Nanobody design against a bacterial GIY-YIG nuclease family protein

Target sequence: MSKSTVTYLIHFERPIGNPDNPRGQAQHYIGCATGGHEGFRRRIEEHRKGAGARIMAFVTQTGISWDVVRTWEGTDFQIEKRLKAIHKAKRVCPICSQKKGDK

Starting nanobody, numbered sequentially like the target: EVQLVESGGGLVQAGGSLRLSCAASGFTFSRVLMTWYRQAPGKEREWVAAIDTLGDADYADSVKGRFTISRDNSKNTVYLQMNSLKPEDTAVYYCNVGPSGRPGLRLDYWGQGTQVTVSS

This is the structural model for those sequences.
């Protein structure tokens, strides 16, 4: 059987990036892991240890808290559509939608 | 100390229903993703459903339309309503909080699980 994939959204407690370029700041990371939810959990440990994505190592080493706030288990074709939505991660983030209390 | 305590499991005939509960303590429940997993004997642990802080849920294909995850932030409790149960739903069901990266603290905890057995 083909391995399932898990797409996940990480929210940082505060944005990172160049303070002189507000449009270059980021408060989210969207990743994708193969190997089902066990693969997802191994990938998350890589991020925590600084062995994963460079942005996640930076966030962790800077002492910024982060949470996996949403996951999607799906097919490989849906992952590309979800990664394209990275430019709008705030709109799919439950933490960012919750800040007004009415969302 | 983080604690997750699952309850509500039992023996039920195929086609029946059960409602699982997971009582949580030791963390800010309203700000975290809560997840149900299950594990049948001899099989790998399987993700079942997750619910975010706004109550938006996602489900494994094998349970969509039959299971409903919900949360009550005032009671620090997450639920799994299981309808139209099948023998293949037989498993120990686990509640999970996490994962996250926090300085000095790793929030990734599991309950002890509650057994669900569905007879044919």
């Amino acid at each position: 059987m083909s391995k399932s994939t898990v797409t996940y959204l990480i929210h940082f407690e505060r944005p990172i990036g160049n303070p002189d370029n507000p449009r270059g700041q980021a408060q989210h990371y969207i990743g994708c892991a193969t190997g089902g939810h066990e693969g997802f959990r191994r990938r998350i440990e890589e991020h925590r240890k600084g062995a994963g994505a460079r942005i996640m190592a930076f966030v962790t080493q800077t002492g910024i808290s982060w949470d996996v706030v949403r996951t999607w288990e799906g097919t490989d074709f849906q992952i590309e559509k979800r990664l394209k939505a990275i430019h709008k991660a705030k709109r799919v983030c439950p933490i960012c939608s919750q800040k007004k209390g009415d969302k | 100390e983080v604690q997750l305590v699952e309850s509500g499991g039992g023996l039920v005939q195929a086609g029946g229903s059960l409602r699982l509960s997971c009582a949580a303590s030791g963390f800010t429940f309203s700000r975290v993703l809560m997840t149900w997993y299950r594990q049948a004997p001899g099989k790998e642990r399987e993700w079942v459903a997750a619910i975010d802080t706004l109550g938006d849920a996602d489900y494994a294909d094998s349970v969509k339309g039959r299971f409903t995850i919900s949360r009550d932030n005032s009671k620090n409790t997450v639920y799994l309503q299981m309808n139209s149960l099948k023998p293949e739903d037989t498993a120990v069901y686990y509640c999970n909080v996490g994962p996250s990266g926090r300085p000095g603290l790793r929030l990734d905890y599991w309950g002890q699980g509650t057994q669900v057995t569905v007879s044919s």

All structures and binding changes described here were computed, and none was measured.

Step 1. Changing the binder's P to I at position 99 and R to Y at position 106, both in CDR3, was predicted to impair binding. In the reference, initially the starting design, P99 packed against target F40, I44 and V68, while R106 formed a salt bridge with target E45. The variant had no reliable pose, and either substitution could have been responsible.

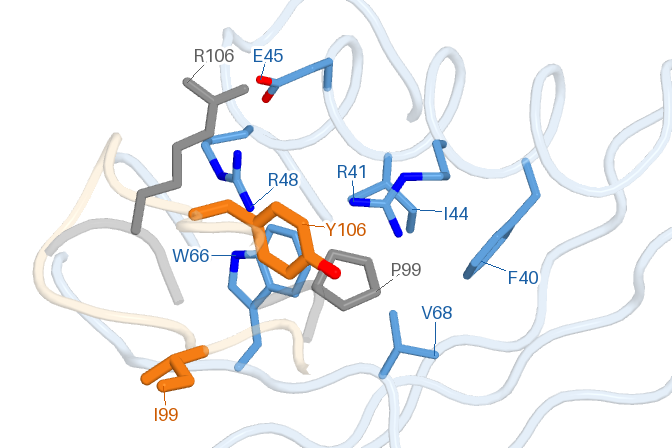
P99I and R106Y overlaid on the earlier pose near target F40, I44, E45 and V68, with old side chains gray, new ones orange and target residues blue. Dashes in these pictures mark polar contacts in a single prediction; the text follows the consensus of the predictions, so the two can differ.

Step 2. With L to K at position 33 in CDR1 and D to A at position 58 in CDR2, the modelled interaction got weaker. Both original residues had only grazed the target's V68–E73 strand. The variant could not be placed confidently, although a charge beside the target's valines may have been unfavorable.

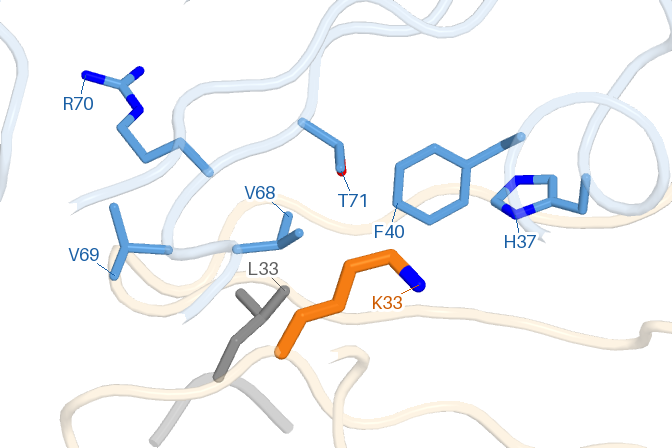
L33K near target F40, V68, V69 and R70.

Step 3. L to F at position 33 and R to T at position 102 left predicted affinity about level. The larger F33 packed against target V68, V69 and T71, while T102 gave up the arginine's salt bridge to target D67. A gain and a loss may have cancelled.

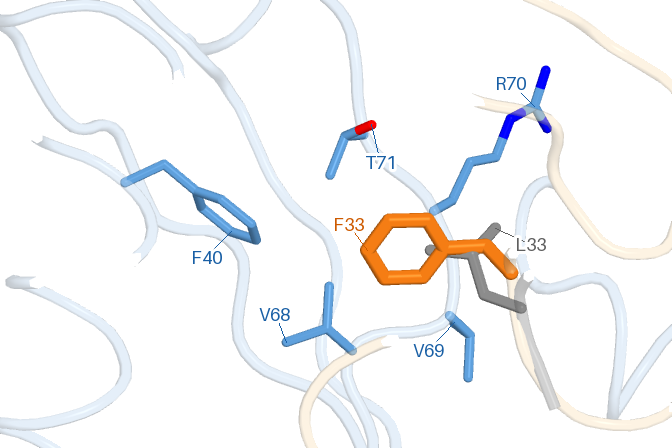
L33F with target F40, V68, V69 and T71.

Step 4. D to V at position 58 and R to K at position 106 made little difference to the prediction. V58 rested against target E73, and K106 kept no steady contact, losing the bridge to target E45. Binder T53 gained a hydrogen bond to target V69 as binder P99 lost its hold on target V68.

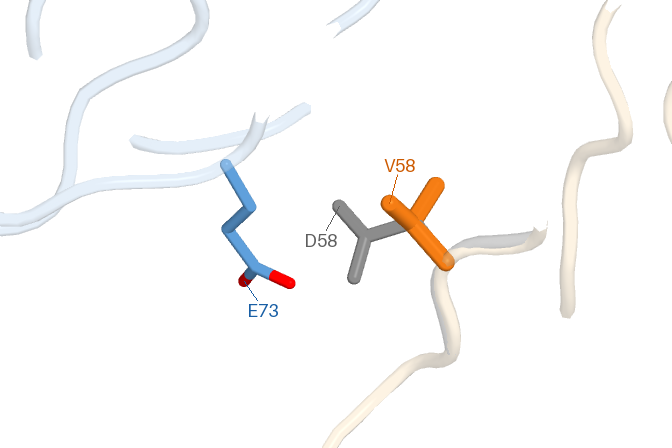
D58V beside target E73, with the old binder overlaid on the new pose.

Step 5. L to V at position 33 and A to E at position 50 came out roughly even with the reference in the prediction. V33 packed on target V68, and E50 in CDR2 hydrogen-bonded to target H37. The pose shifted, again exchanging binder P99's contacts with target V68 for binder T53's with target V69.

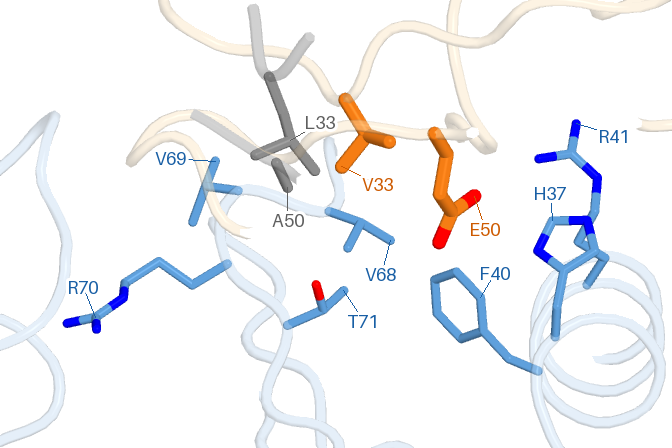
L33V and A50E near target H37, F40 and V68.

Step 6. Predicted binding held steady after R to L at position 31 and L to G at position 54. Position 31 in CDR1 touched the target only lightly either way. In CDR2, G54 gave up the leucine's packing on target P94 and S97 but made a backbone hydrogen bond to target Q98.

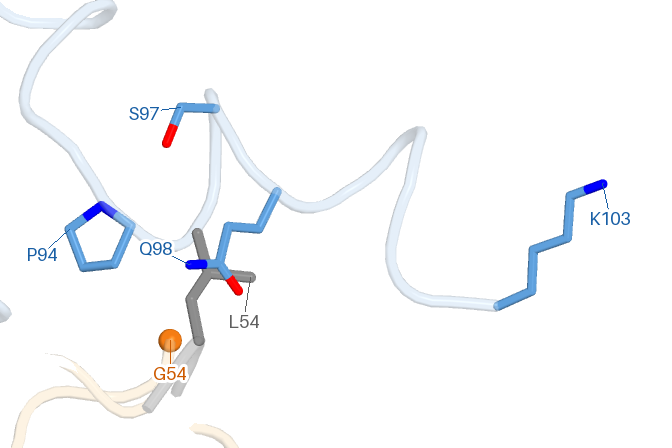
L54G near target P94, S97 and Q98.

Step 7. L to D at position 54 and S to D at position 100 lowered predicted affinity. L54 had lain against target P94, and S100 against target D67 with a backbone hydrogen bond to target R48. No dependable pose emerged, but a carboxylate would plausibly suit neither a nonpolar proline ring nor another aspartate.

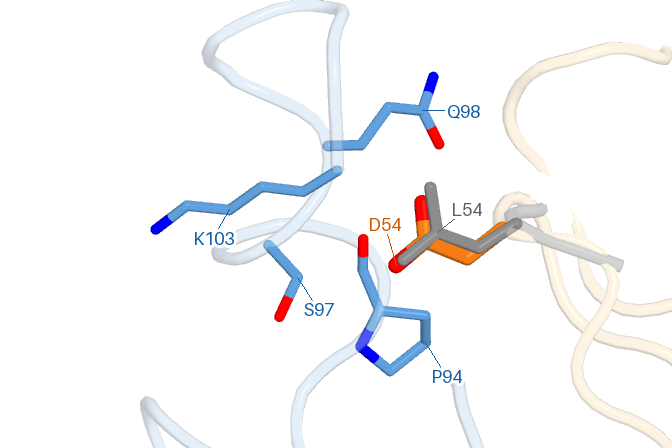
L54D overlaid on the earlier pose near target P94, S97 and Q98.

Step 8. The variant with L to S at position 33 and G to R at position 101 came out behind in the prediction. G101 had paired backbone to backbone with target W66. Arginine may have crowded that approach, or serine removed useful nonpolar surface; the pose was too uncertain to tell.

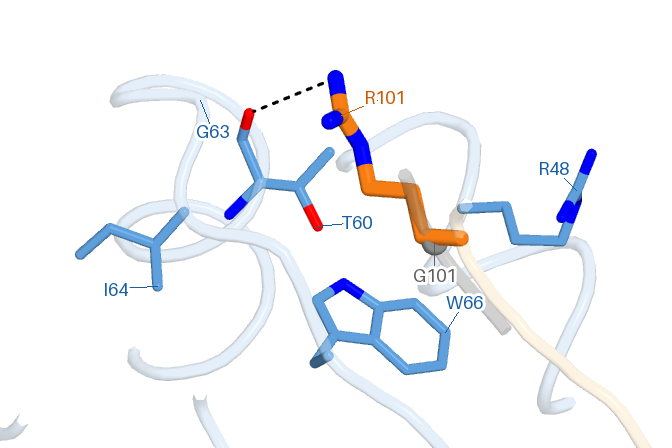
G101R near target R48, I64 and W66.

Step 9. L to G at position 54 and P to S at position 103 left the modelled interaction essentially unchanged. G54 only brushed target P94, and S103 lost most of the proline's contact with target G63 and S65. Neither original side chain appeared essential.

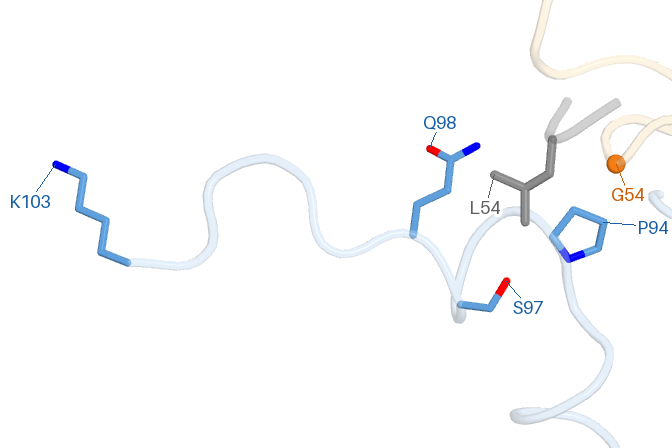
L54G beside target P94, S97 and Q98.

Step 10. Predicted affinity fell with P to V at position 99 and R to Y at position 102. The proline's packing and the arginine's bridge to target D67 gave way to an unresolved pose. Since position 102 had tolerated threonine, and step 1 had also replaced P99, suspicion fell on the loss of a proline that may shape CDR3.

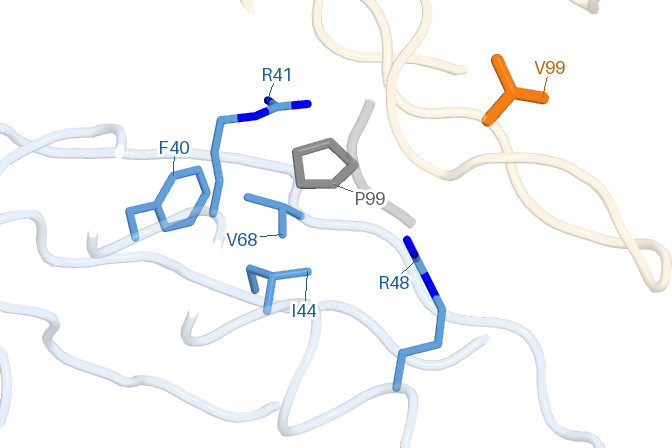
P99V overlaid on the earlier pose near target F40, I44 and V68.

Step 11. D to Q at position 58 and S to T at position 100 were predicted to improve binding. T100 kept the backbone hydrogen bond to target R48 and added hydrogen bonds to target D67 and the W66 backbone. Q58 had no steady contact, but removed a negative charge near target E73, so either substitution could have helped. Although binder R106 lost its bridge to target E45, this variant became the reference.

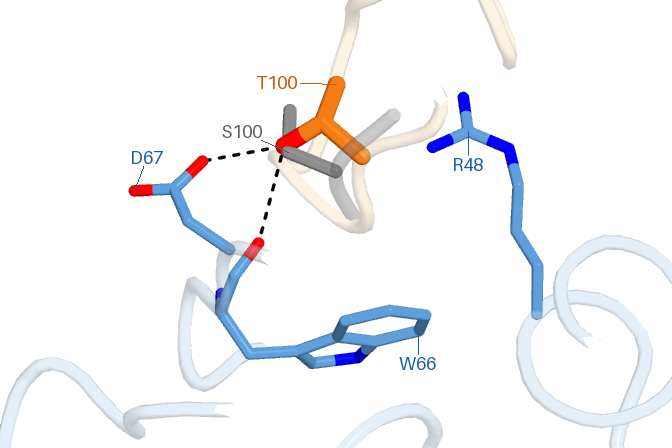
S100T with target R48, W66 and D67.

Step 12. With D to S at position 56 and G to E at position 98, the modelled interaction got stronger. Where glycine had made no lasting contact, E98 in CDR3 formed a salt bridge with target R41 and a hydrogen bond with target H37. Position 56 stayed peripheral, making the glutamate the likelier, though untested, cause. Binder Y37 also hydrogen-bonded to target R41, while binder D108 lost its bridge there. Both substitutions were carried forward.

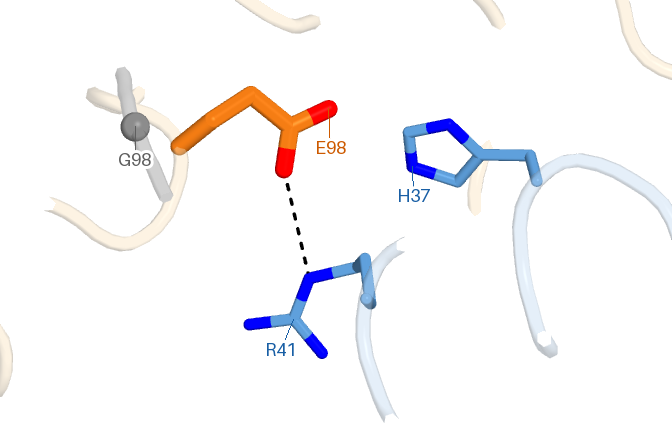
G98E with target H37 and R41.

Step 13. R to F at position 31 and T to F at position 100 sharply reduced predicted affinity. In this reference R31 formed a salt bridge with target E13; F31 kept only the packing on target I95. F100 lost the threonine's hydrogen bonds to target W66 and D67. Neither ring could replace those polar contacts, and binder T53's backbone pairing with target V69 also disappeared.

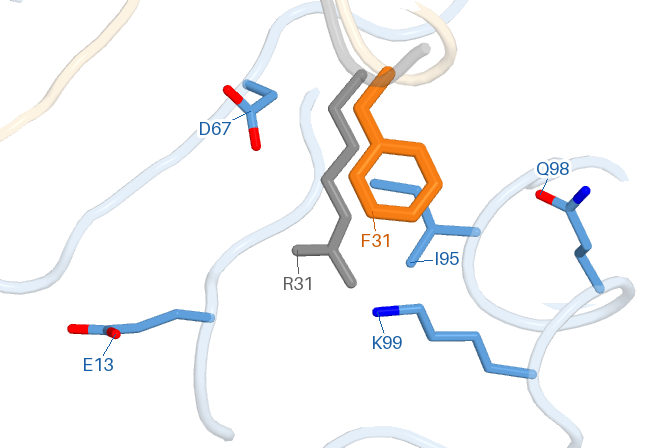
R31F near target E13, D67 and I95.

Step 14. V to Y at position 32 and L to V at position 33 came out far behind in the prediction. V32 had barely reached target D67, whereas L33 now packed on target F40, V68 and V69. No trustworthy pose was found. V33 had been tolerated in step 5, so either the bulky tyrosine fitted poorly or this reference depended more on leucine.

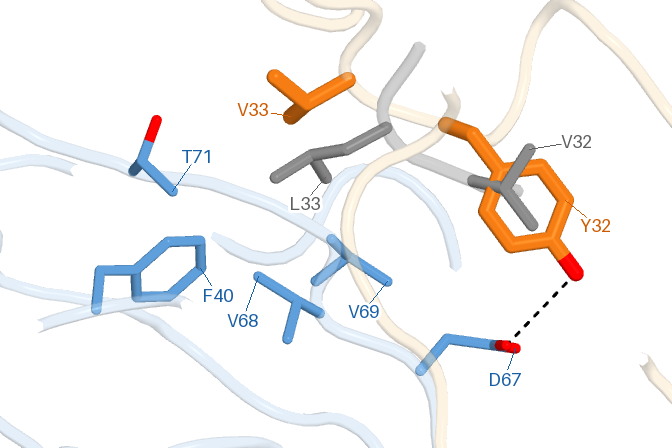
V32Y and L33V near target F40, D67, V68 and V69.

Step 15. The modelled interaction got much weaker with D to E at position 52 and L to V at position 105. D52 in CDR2 had packed on target R70 and hydrogen-bonded to the target's T71 backbone. The longer E52 lay against target P94 instead, and binder L33 lost its packing. Position 105 hardly touched target R48 in either form, suggesting that side-chain length at position 52 mattered.

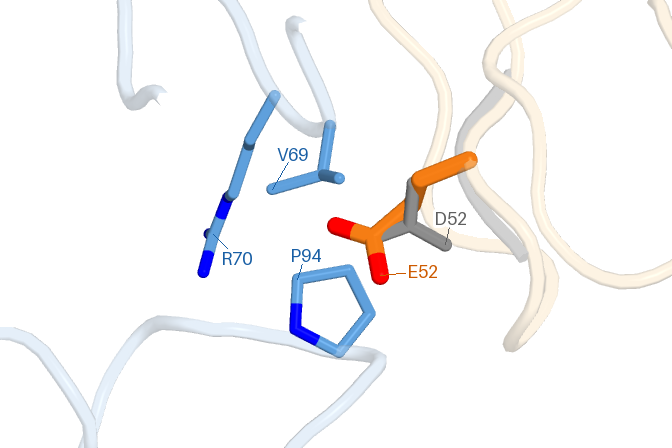
D52E near target V69, R70 and P94, with the old binder overlaid on the new pose.

Step 16. Predicted affinity rose with L to V at position 54 and L to R at position 107. V54 kept the packing on target R70 and P94, while R107 lost the leucine's contact with target R48. Those contacts did not explain the gain, which may have come from neighbors settling: binder D52 formed a salt bridge with target R70, and binder Q58 and E98 packed on target E73 and R41, respectively. This variant became the reference.

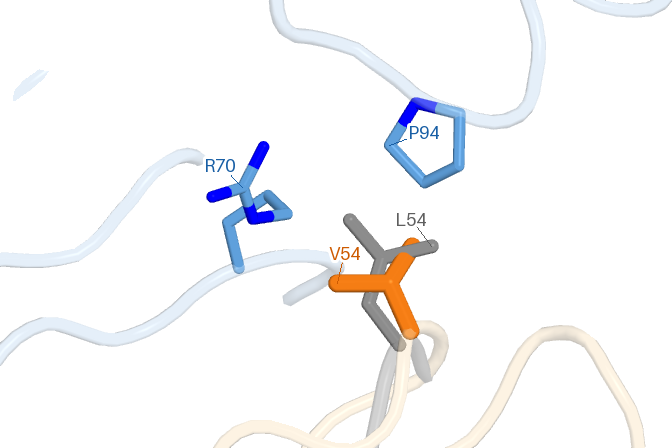
L54V with target R70 and P94.

Step 17. T to Y at position 100 and R to N at position 102 were predicted to impair binding. T100 made only light contact in this reference, and Y100 added packing on target I44, W66 and V68. However, N102 kept just a hydrogen bond to target D67, where arginine had bridged target E13 and D67 and paired with the W66 backbone. Binder R31 and D52 also lost their salt bridges, and these losses probably outweighed the new packing.

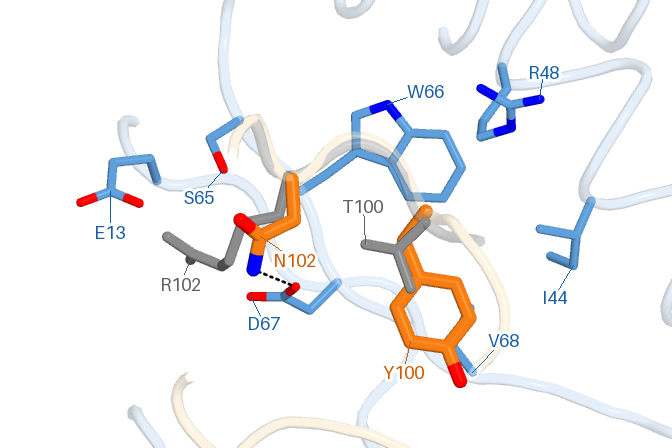
T100Y and R102N near target E13, I44, W66, D67 and V68.

The best design came from step 16 and carried V54, S56, Q58, E98, T100 and R107. It came out far ahead of the start in the prediction, with a confidently modelled interface.

Final sequence: EVQLVESGGGLVQAGGSLRLSCAASGFTFSRVLMTWYRQAPGKEREWVAAIDTVGSAQYADSVKGRFTISRDNSKNTVYLQMNSLKPEDTAVYYCNVEPTGRPGLRRDYWGQGTQVTVSS

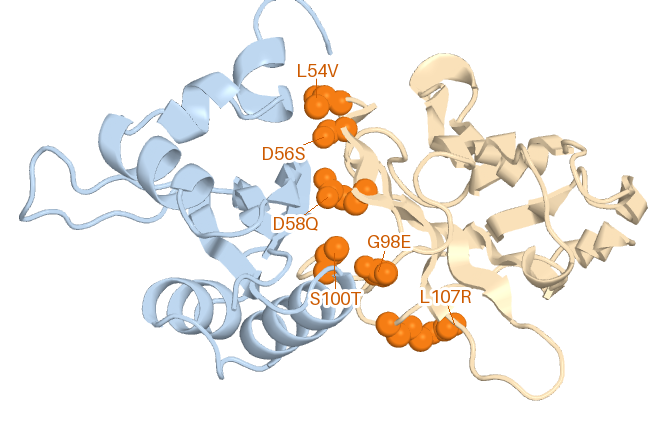
The final complex, with the target pale blue, the binder pale orange and side chains that differ from the start as orange spheres.

The predictions favored a binder that paired its backbone with the target's W66–E73 strand and matched the surrounding charges. Binder G101 and R102 paired with target W66, and binder T53 with target V69. Acidic binder residues met the target's arginines: E98 and D108 at target R41, and a short D52 at target R70. Basic binder residues met its acids: R31 at target E13, R102 at target E13 and D67, and framework K64 at target E73.

Nonpolar contacts completed the modelled interface, with binder L33 on target F40, V54 on target P94 and framework W47 on target H37. The predictions also favored keeping proline at binder position 99 and a small hydroxyl-bearing residue at position 100. They disfavored variants with aspartate or an aromatic ring at binder position 100, lysine or serine at 33, tyrosine at 32, glutamate at 52 or arginine at 101. Every substitution was tested with a partner, so each of these preferences remained an inference.